# Side-chain changes in a nanobody designed against a bacterial HPr family protein

The surface covered by this nanobody is a largely helical face of a bacterial HPr family phosphocarrier protein, where hydrophobic side chains lie among charged and polar ones. Every structure and binding outcome described here comes from computation, and none from measurement.

Target sequence: MKRAEVECVISNELGLHLRAAAALVKIAEGFTSEVTLYRDGMSANGKSIIALVTLAAAKGMRLRIVAEGSDADEAVSALGVLVSDGFGEST

Starting nanobody: QVQLAESGGGLVQPGGSLRLSCSASGGSGRILLAGWYRQAPGKQRELVASINSYGDDKTNYADSVKGRFTISRDNVEKRVYLEMNNLKPEDTAVYYCNALIRVDMYWGQGTQVTVSS

Predicted structure:
């Protein structure tokens, strides 16, 4: 079983709000790996919009994305760039 | 409305070469991550190569193709390439490109590569 992780920084003004979380879940659901996001001491299931929004990750905060499964490397790569690009939101 | 279109597949003899191309049209935004996958009959789809276009263009390859295949991209033209050299019968498969553009993952329809004498 593969495990992969990446660290990234929230770059969009609204952070990990409802629309951003939905985009993240949509991408995460394309992978069979389990996905977990960490912010400081808090964690969230990467395939749950509610859990992600509850993380309250704001612009400038560092996230750690961990995936476990056969496609773990691909999952963290896709999710990492999604976050770093600011979920498609300006600036 | 982004659409991905693969080209460059075909029939080739063992030891031969092919260059696959994938173009993105429609919509806006740059390719953040792209990859080539393949699926042979009766097998699971597998990643062949990927290129992370955010930052420094890091590449990753399946062990079975390292040294023989090269992925590259052109962000101005929104194209992704797979150079395939020293092809073997076990490379026979339908090859799909995919790309993360803005917030969505897109897939092409696939192009057949057949390596046979």
């Amino acid at each position: 079983m593969k495990r992969a992780e990446v660290e990234c920084v929230i770059s969009n003004e609204l952070g990990l709000h409802l629309r951003a979380a939905a985009a993240l879940v949509k991408i995460a659901e394309g992978f069979t790996s389990e996905v977990t996001l960490y912010r400081d001491g808090m964690s969230a299931n990467g395939k749950s919009i509610i859990a992600l929004v509850t993380l309250a990750a704001a612009k400038g905060m560092r996230l750690r994305i961990v995936a476990e499964g056969s496609d773990a490397d691909e999952a963290v790569s896709a999710l990492g760039v999604l976050v770093s690009d600011g979920f498609g939101e300006s600036t | 409305q982004v659409q991905l279109a693969e080209s460059g597949g075909g029939l080739v003899q063992p030891g031969g070469s092919l260059r696959l191309s994938c173009s993105a049209s429609g919509g806006s935004g740059r390719i953040l991550l792209a990859g080539w996958y393949r699926q042979a009959p009766g097998k699971q789809r597998e990643l062949v190569a990927s290129i992370n276009s955010y930052g420094d263009d890091k590449t990753n390859y399946a062990d079975s193709v390292k040294g023989r295949f090269t992925i590259s991209r052109d962000n101005v033209e929104k194209r992704v390439y797979l150079e395939m050299n020293n092809l073997k019968p076990e490379d026979t498969a339908v090859y799909y490109c995919n790309a993360l553009i803005r917030v969505d993952m897109y897939w092409g329809q696939g192009t057949q590569v057949t390596v046979s004498s």

Numbering is sequential along each chain and follows no antibody scheme. Each candidate is made from, and compared with, the best design so far, called the reference.

Initially, the binder's CDR1 and CDR2 loops lie over the target's Ser77 to Asp85, with framework Leu47 against target Glu74. CDR3 reaches the target's Ala23, Ile27, Leu82 and Phe87. Salt bridges join binder Arg30 to target Asp85 and binder Asp104 to target Lys26.

## L32V + D104S

L32V + D104S is predicted to be helpful and becomes the reference. In CDR1, Leu32 rests on the target's Val81 and Asp85, whereas the shorter valine only grazes Val81. In CDR3, Ser104 gives up the salt bridge to target Lys26 and finds no lasting partner.

The binder shifts, losing the Arg30 salt bridge as well, but its Leu33 now meets target Glu74 and its framework Tyr37 hydrogen-bonds to target Asp71. This new seating may explain the gain, which cannot be assigned to either mutation alone.

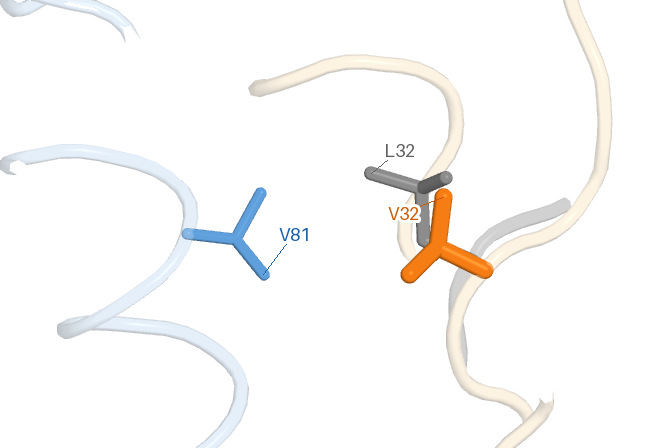
L32V near target Val81, with the old binder overlaid on the new pose; in the close-ups, old side chains are gray, new ones orange and target residues blue. Each close-up shows one of several predicted models, with close polar atoms joined by dashes; the discussion ignores those that don't recur across predictions.

## Y54L

The calculation favors Y54L, which is carried forward. Both side chains at this CDR2 position lie against target Val81, so the contacts alone do not explain the improvement. A compact aliphatic group may fit the valine better than a broad aromatic ring does.

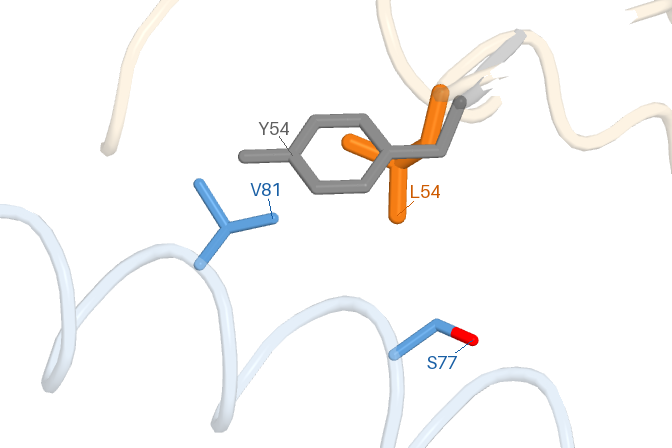
Y54L with target Ser77 and Val81.

## L54Y + R102S

Predicted binding is much weaker with L54Y + R102S. Tyr54 returns to target Val81, undoing the previous gain. In CDR3, Arg102 forms a salt bridge with target Asp85 in the reference, while serine, short and uncharged, merely brushes Val81. Both mutations probably contribute.

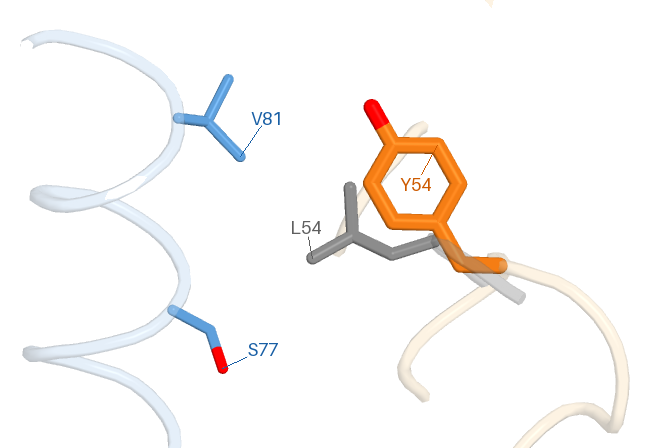
L54Y with target Ser77 and Val81.

## V103T

V103T is predicted to be harmless but brings no clear gain, so valine stays. Threonine has nearly the same branched shape and keeps this CDR3 position against the target's Leu82 and Asp85. The site appears to tolerate a hydroxyl in place of a methyl group.

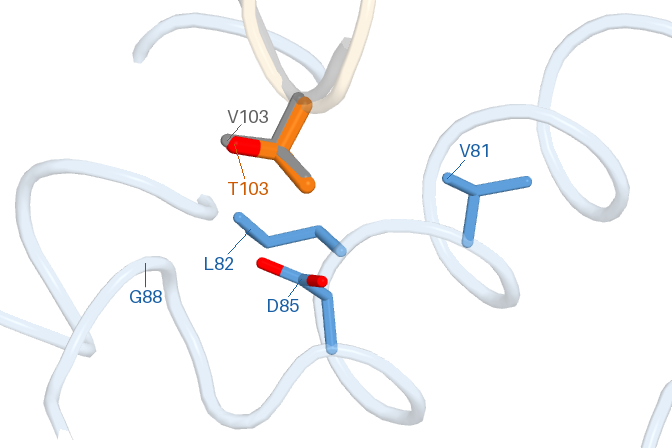
V103T among target Val81, Leu82, Asp85 and Gly88.

## V32I

V32I comes out far behind in the prediction. Isoleucine reaches the target's Val81 and Asp85, much as the original leucine does, and the binder shifts. Although binder Leu54 and Val103 gain contacts, Tyr37 leaves target Asp71 and Leu33 leaves target Glu74. Extra bulk at position 32 seems to lever the binder away from these acidic residues.

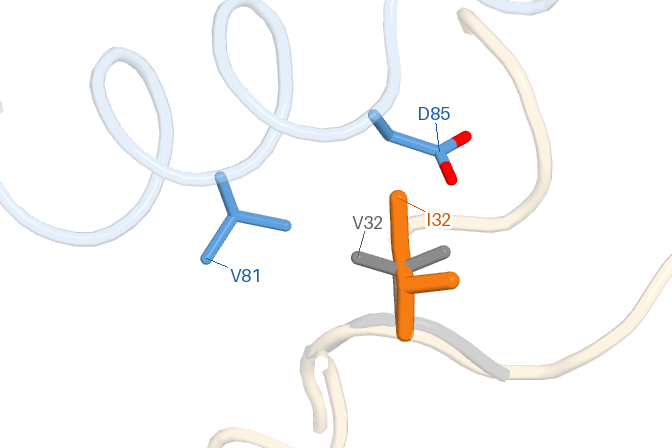
V32I with target Val81 and Asp85, the old binder overlaid on the new pose.

## L33G + L54T

The calculation strongly disfavors L33G + L54T. Binder Leu33 normally rests on the target's Glu74 and Ala78, and Leu54 on Val81. The candidate docks differently, with Gly33 faintly touching target Ile50 and Thr54 against target Ile49. Trimming both leucines plausibly removes too much of the nonpolar surface that holds the binder on its helix.

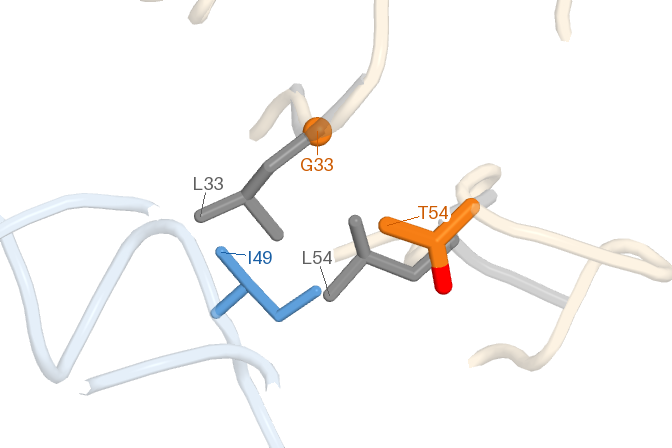
L33G + L54T with target Ile49, the old binder overlaid on the new pose.

## L33I + L54F

L33I + L54F is predicted to be very harmful. Ile33 keeps target Ala78 but trades Glu74 for Ser77. Phe54 stays on target Val81, and binder Met105 gains target Ile27. Both replacements are hydrophobic, so shape is the likelier problem, whether isoleucine's branch next to the backbone or the return of a ring at position 54.

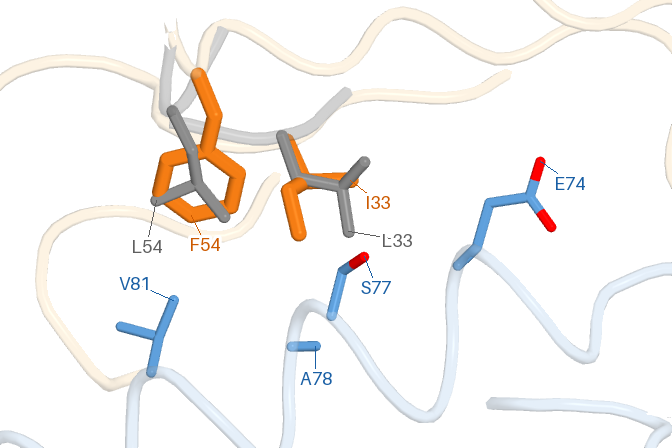
L33I + L54F with target Glu74, Ser77, Ala78 and Val81.

## L33H

With L33H, predicted binding is far weaker. No reliable pose emerges, so histidine's contacts cannot be described. Its rigid, polar ring may be a poor substitute for leucine against the target's Glu74 and Ala78.

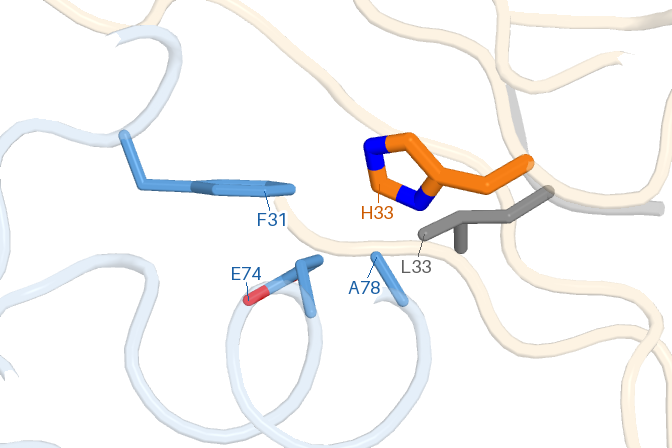
L33H with target Phe31, Glu74 and Ala78.

## S50R

S50R falls far behind the reference in the prediction. Ser50, in CDR2, sits against target Glu74 and hydrogen-bonds to it. Arginine might seem a natural partner for glutamate, but it bonds to target Ser77 instead, and the binder moves.

Binder Arg30 regains its salt bridge to target Asp85, while Tyr37 and Leu33 lose the target's Asp71 and Glu74, respectively. Arginine is probably too long for the space that serine occupies.

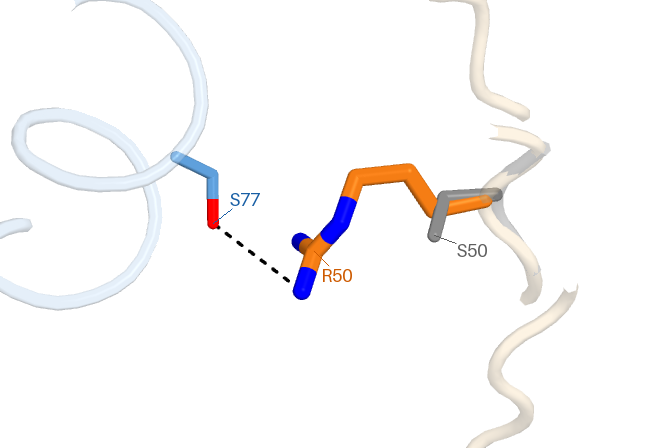
S50R with target Ser77, the old binder overlaid on the new pose.

## L33R + V103M

L33R + V103M is heavily disfavored by the calculation, and the complex has no dependable pose. The mutations put a long, charged side chain where leucine meets target Glu74 and Ala78, and a flexible one where valine meets target Leu82 and Asp85. This candidate cannot separate their effects.

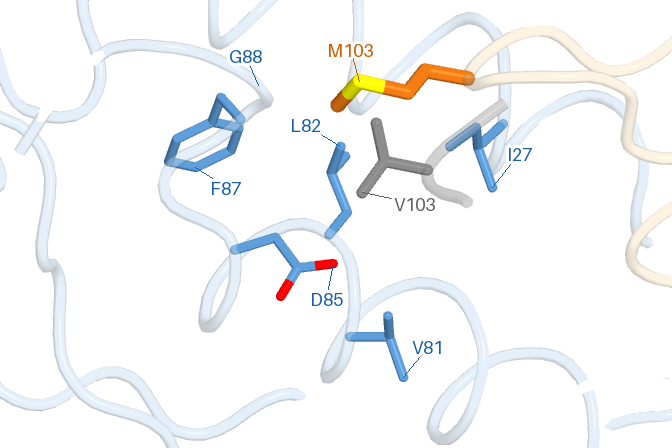
V103M among target Ile27, Val81, Leu82, Asp85, Phe87 and Gly88.

## V103I + M105L

V103I + M105L comes out ahead in the prediction and becomes the reference. Ile103 retains the target's Leu82 and Asp85 with a slightly larger branched side chain. Further along CDR3, Met105 contacts target Phe31, whereas leucine covers both Gly30 and Phe31. Glycine has no side chain, so leucine can approach the helix closely. Snugger nonpolar packing is a reasonable explanation, though neither mutation is tested alone.

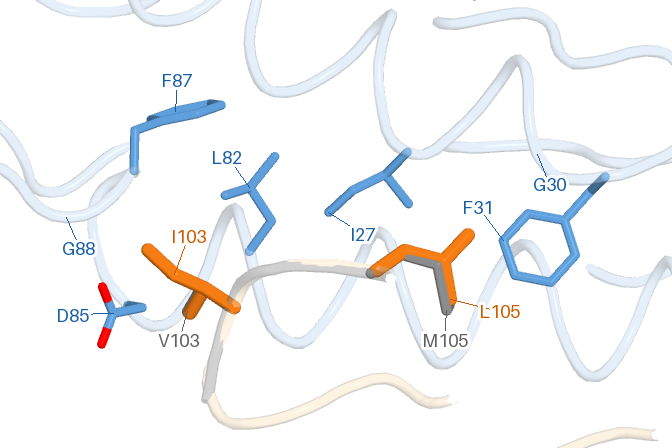
V103I + M105L with target Ile27, Gly30, Phe31, Leu82, Asp85, Phe87 and Gly88.

## N52H

N52H is predicted to be harmful, and asparagine stays. Histidine preserves the hydrogen bond from this CDR2 position to target Ser77, but nearby binder Leu54 loses target Val81. The larger ring may keep its own bond at the expense of its neighbor's packing.

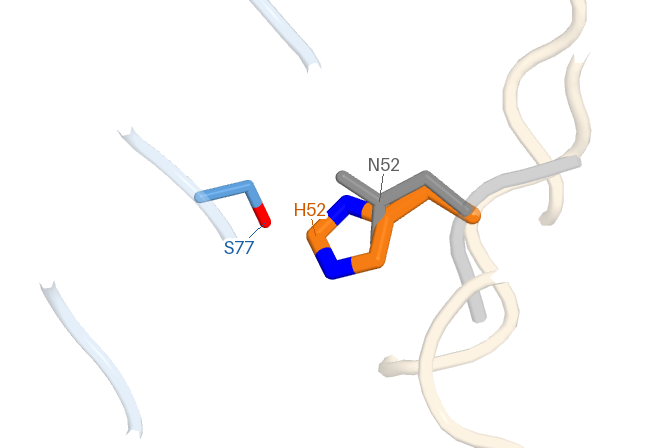
N52H with target Ser77.

## L33K + L105M

Predicted binding is much weaker for L33K + L105M. Lys33 forms no salt bridge with target Glu74, and instead lies on the target's Ser77 and Ala78, hydrogen-bonding to the serine. Met105 keeps target Phe31 but drops Gly30.

The binder also loses the hydrogen bonds from Asn52 to target Ser77 and from framework Asn60 to target Lys2, along with Leu54's hold on Val81. Lysine may be displacing Asn52, although the reversion at position 105 could add to the cost.

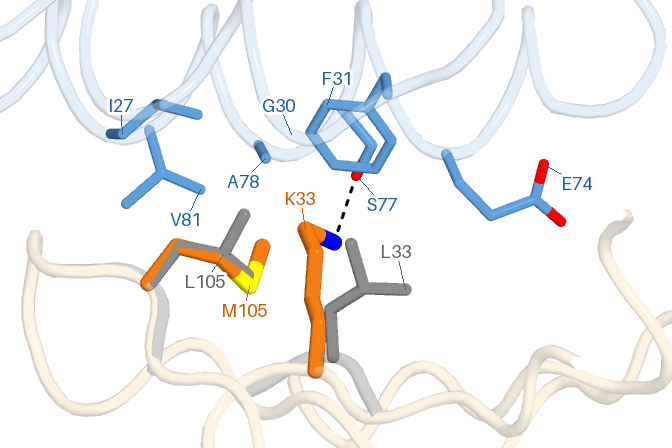
L33K + L105M with target Ile27, Gly30, Phe31, Glu74, Ser77, Ala78 and Val81.

## S50T + I103Y

The calculation strongly disfavors S50T + I103Y. Thr50 keeps the hydrogen bond to target Glu74, and Tyr103 adds target Gly88 to the existing Leu82 and Asp85 contacts. Despite other new packing, binder Leu47 leaves target Asp71, and the salt bridge from Arg102 to target Asp85 breaks. The tyrosine may crowd its neighbor Arg102, but a cost from threonine cannot be excluded.

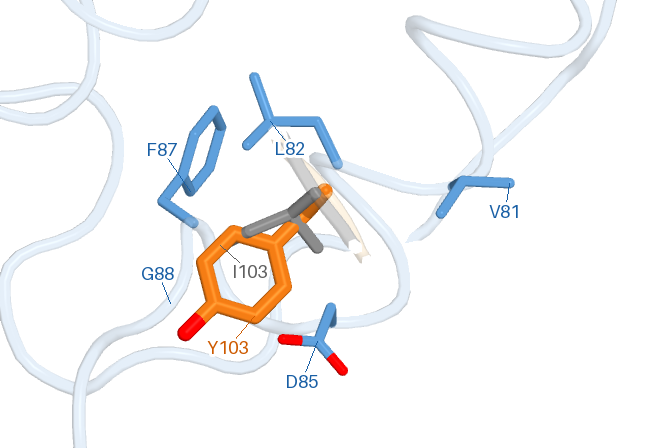
I103Y among target Val81, Leu82, Asp85, Phe87 and Gly88.

## I103T + L105F

I103T + L105F comes out far behind in the prediction, without a trustworthy pose. Threonine's earlier tolerance at position 103 casts suspicion on Phe105, whose ring may not fit against the target's Gly30 and Phe31. That earlier comparison is with valine, however, so losing isoleucine may also matter.

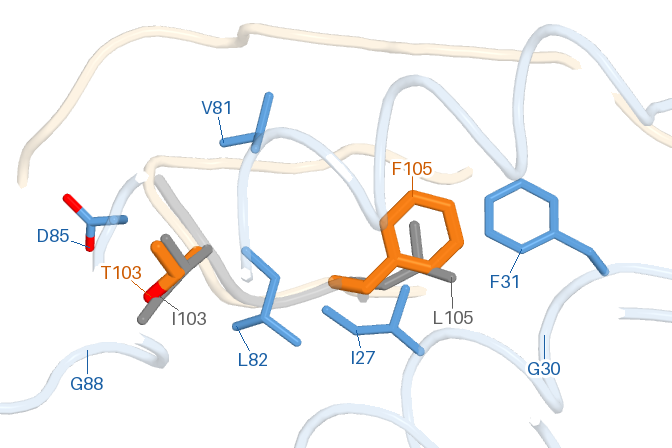
I103T + L105F with target Ile27, Gly30, Phe31, Val81, Leu82, Asp85 and Gly88.

## L33R + I103M

L33R + I103M is predicted to be severely harmful. As with the same two residues on the earlier reference, the binder finds no well-defined placement. The presence of Leu105 does not rescue the combination.

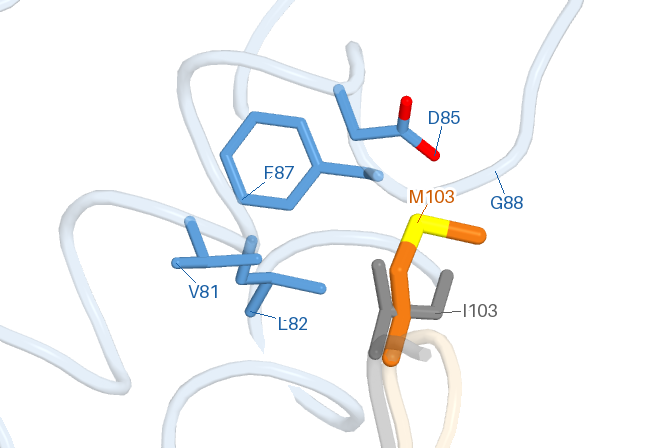
I103M among target Val81, Leu82, Asp85, Phe87 and Gly88.

## L33Y

L33Y makes predicted binding far weaker. Leucine's contact with target Glu74 gives way to a pose too uncertain to interpret. As with histidine, a flat ring may not fit this site.

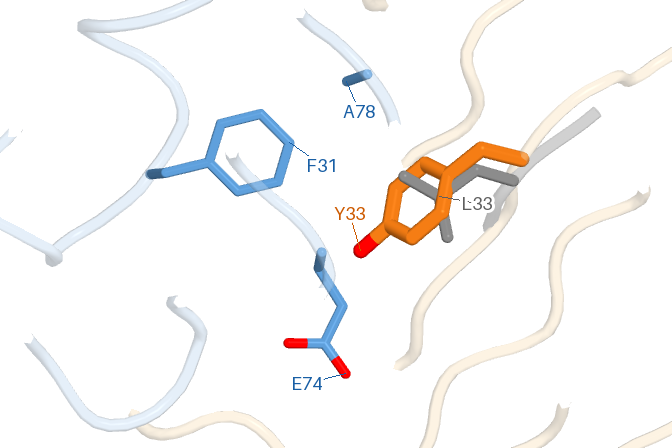
L33Y with target Phe31, Glu74 and Ala78.

## L33R

L33R alone is strongly disfavored by the calculation. Arginine lies along the target's Glu74 and Ser77, but hydrogen-bonds to the serine and makes no salt bridge. As in the lysine candidate, binder Asn52 loses Ser77 and Leu54 loses Val81, suggesting that a long cation here disturbs CDR2. This mutation could by itself account for the losses in both candidates that pair it with Met103.

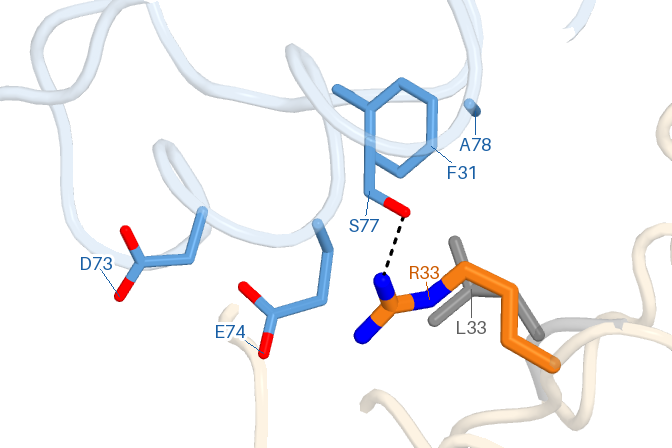
L33R with target Phe31, Asp73, Glu74, Ser77 and Ala78.

## The resulting design and what the target favors

The best design carries L32V + Y54L + V103I + D104S + M105L, and its predicted binding is much stronger than that of the start, with a confidently modelled interface.

Final nanobody: QVQLAESGGGLVQPGGSLRLSCSASGGSGRIVLAGWYRQAPGKQRELVASINSLGDDKTNYADSVKGRFTISRDNVEKRVYLEMNNLKPEDTAVYYCNALIRISLYWGQGTQVTVSS

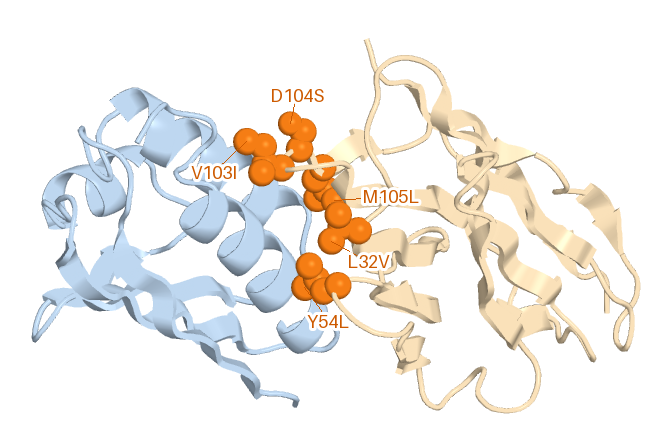
The final complex, with the target pale blue, the binder pale orange and the side chains that differ from the start as orange spheres.

The predictions favor medium-sized aliphatic side chains on the target's helices: binder Leu33 on Glu74, Leu54 on Val81, Leu100 on Ala78 and Val81, Ile103 on Leu82 and Asp85, and Leu105 on Gly30 and Phe31. Framework Trp107 also covers target Gly30. Position 33 appears especially demanding, since every candidate that replaces its leucine falls far behind.

Polar contacts complete the favored pose. Binder Tyr37, beside Leu47, bonds to target Asp71. The small Ser50 and Asn52 bond to the target's Glu74 and Ser77, respectively, and Asn60 reaches its Lys2 and Glu74. Binder Arg102 supplies the positive charge for target Asp85.

The predictions argue against enlarging Val32 or Asn52, against rings at position 33 and probably 54, and against long cations at 33 or 50, even with a glutamate nearby. Rings at 103 and 105 are also suspect, though seen only in paired mutations. Added contacts tend to be disfavored when they cost the binder its hold on the target's Asp71, Glu74, Val81 or Asp85.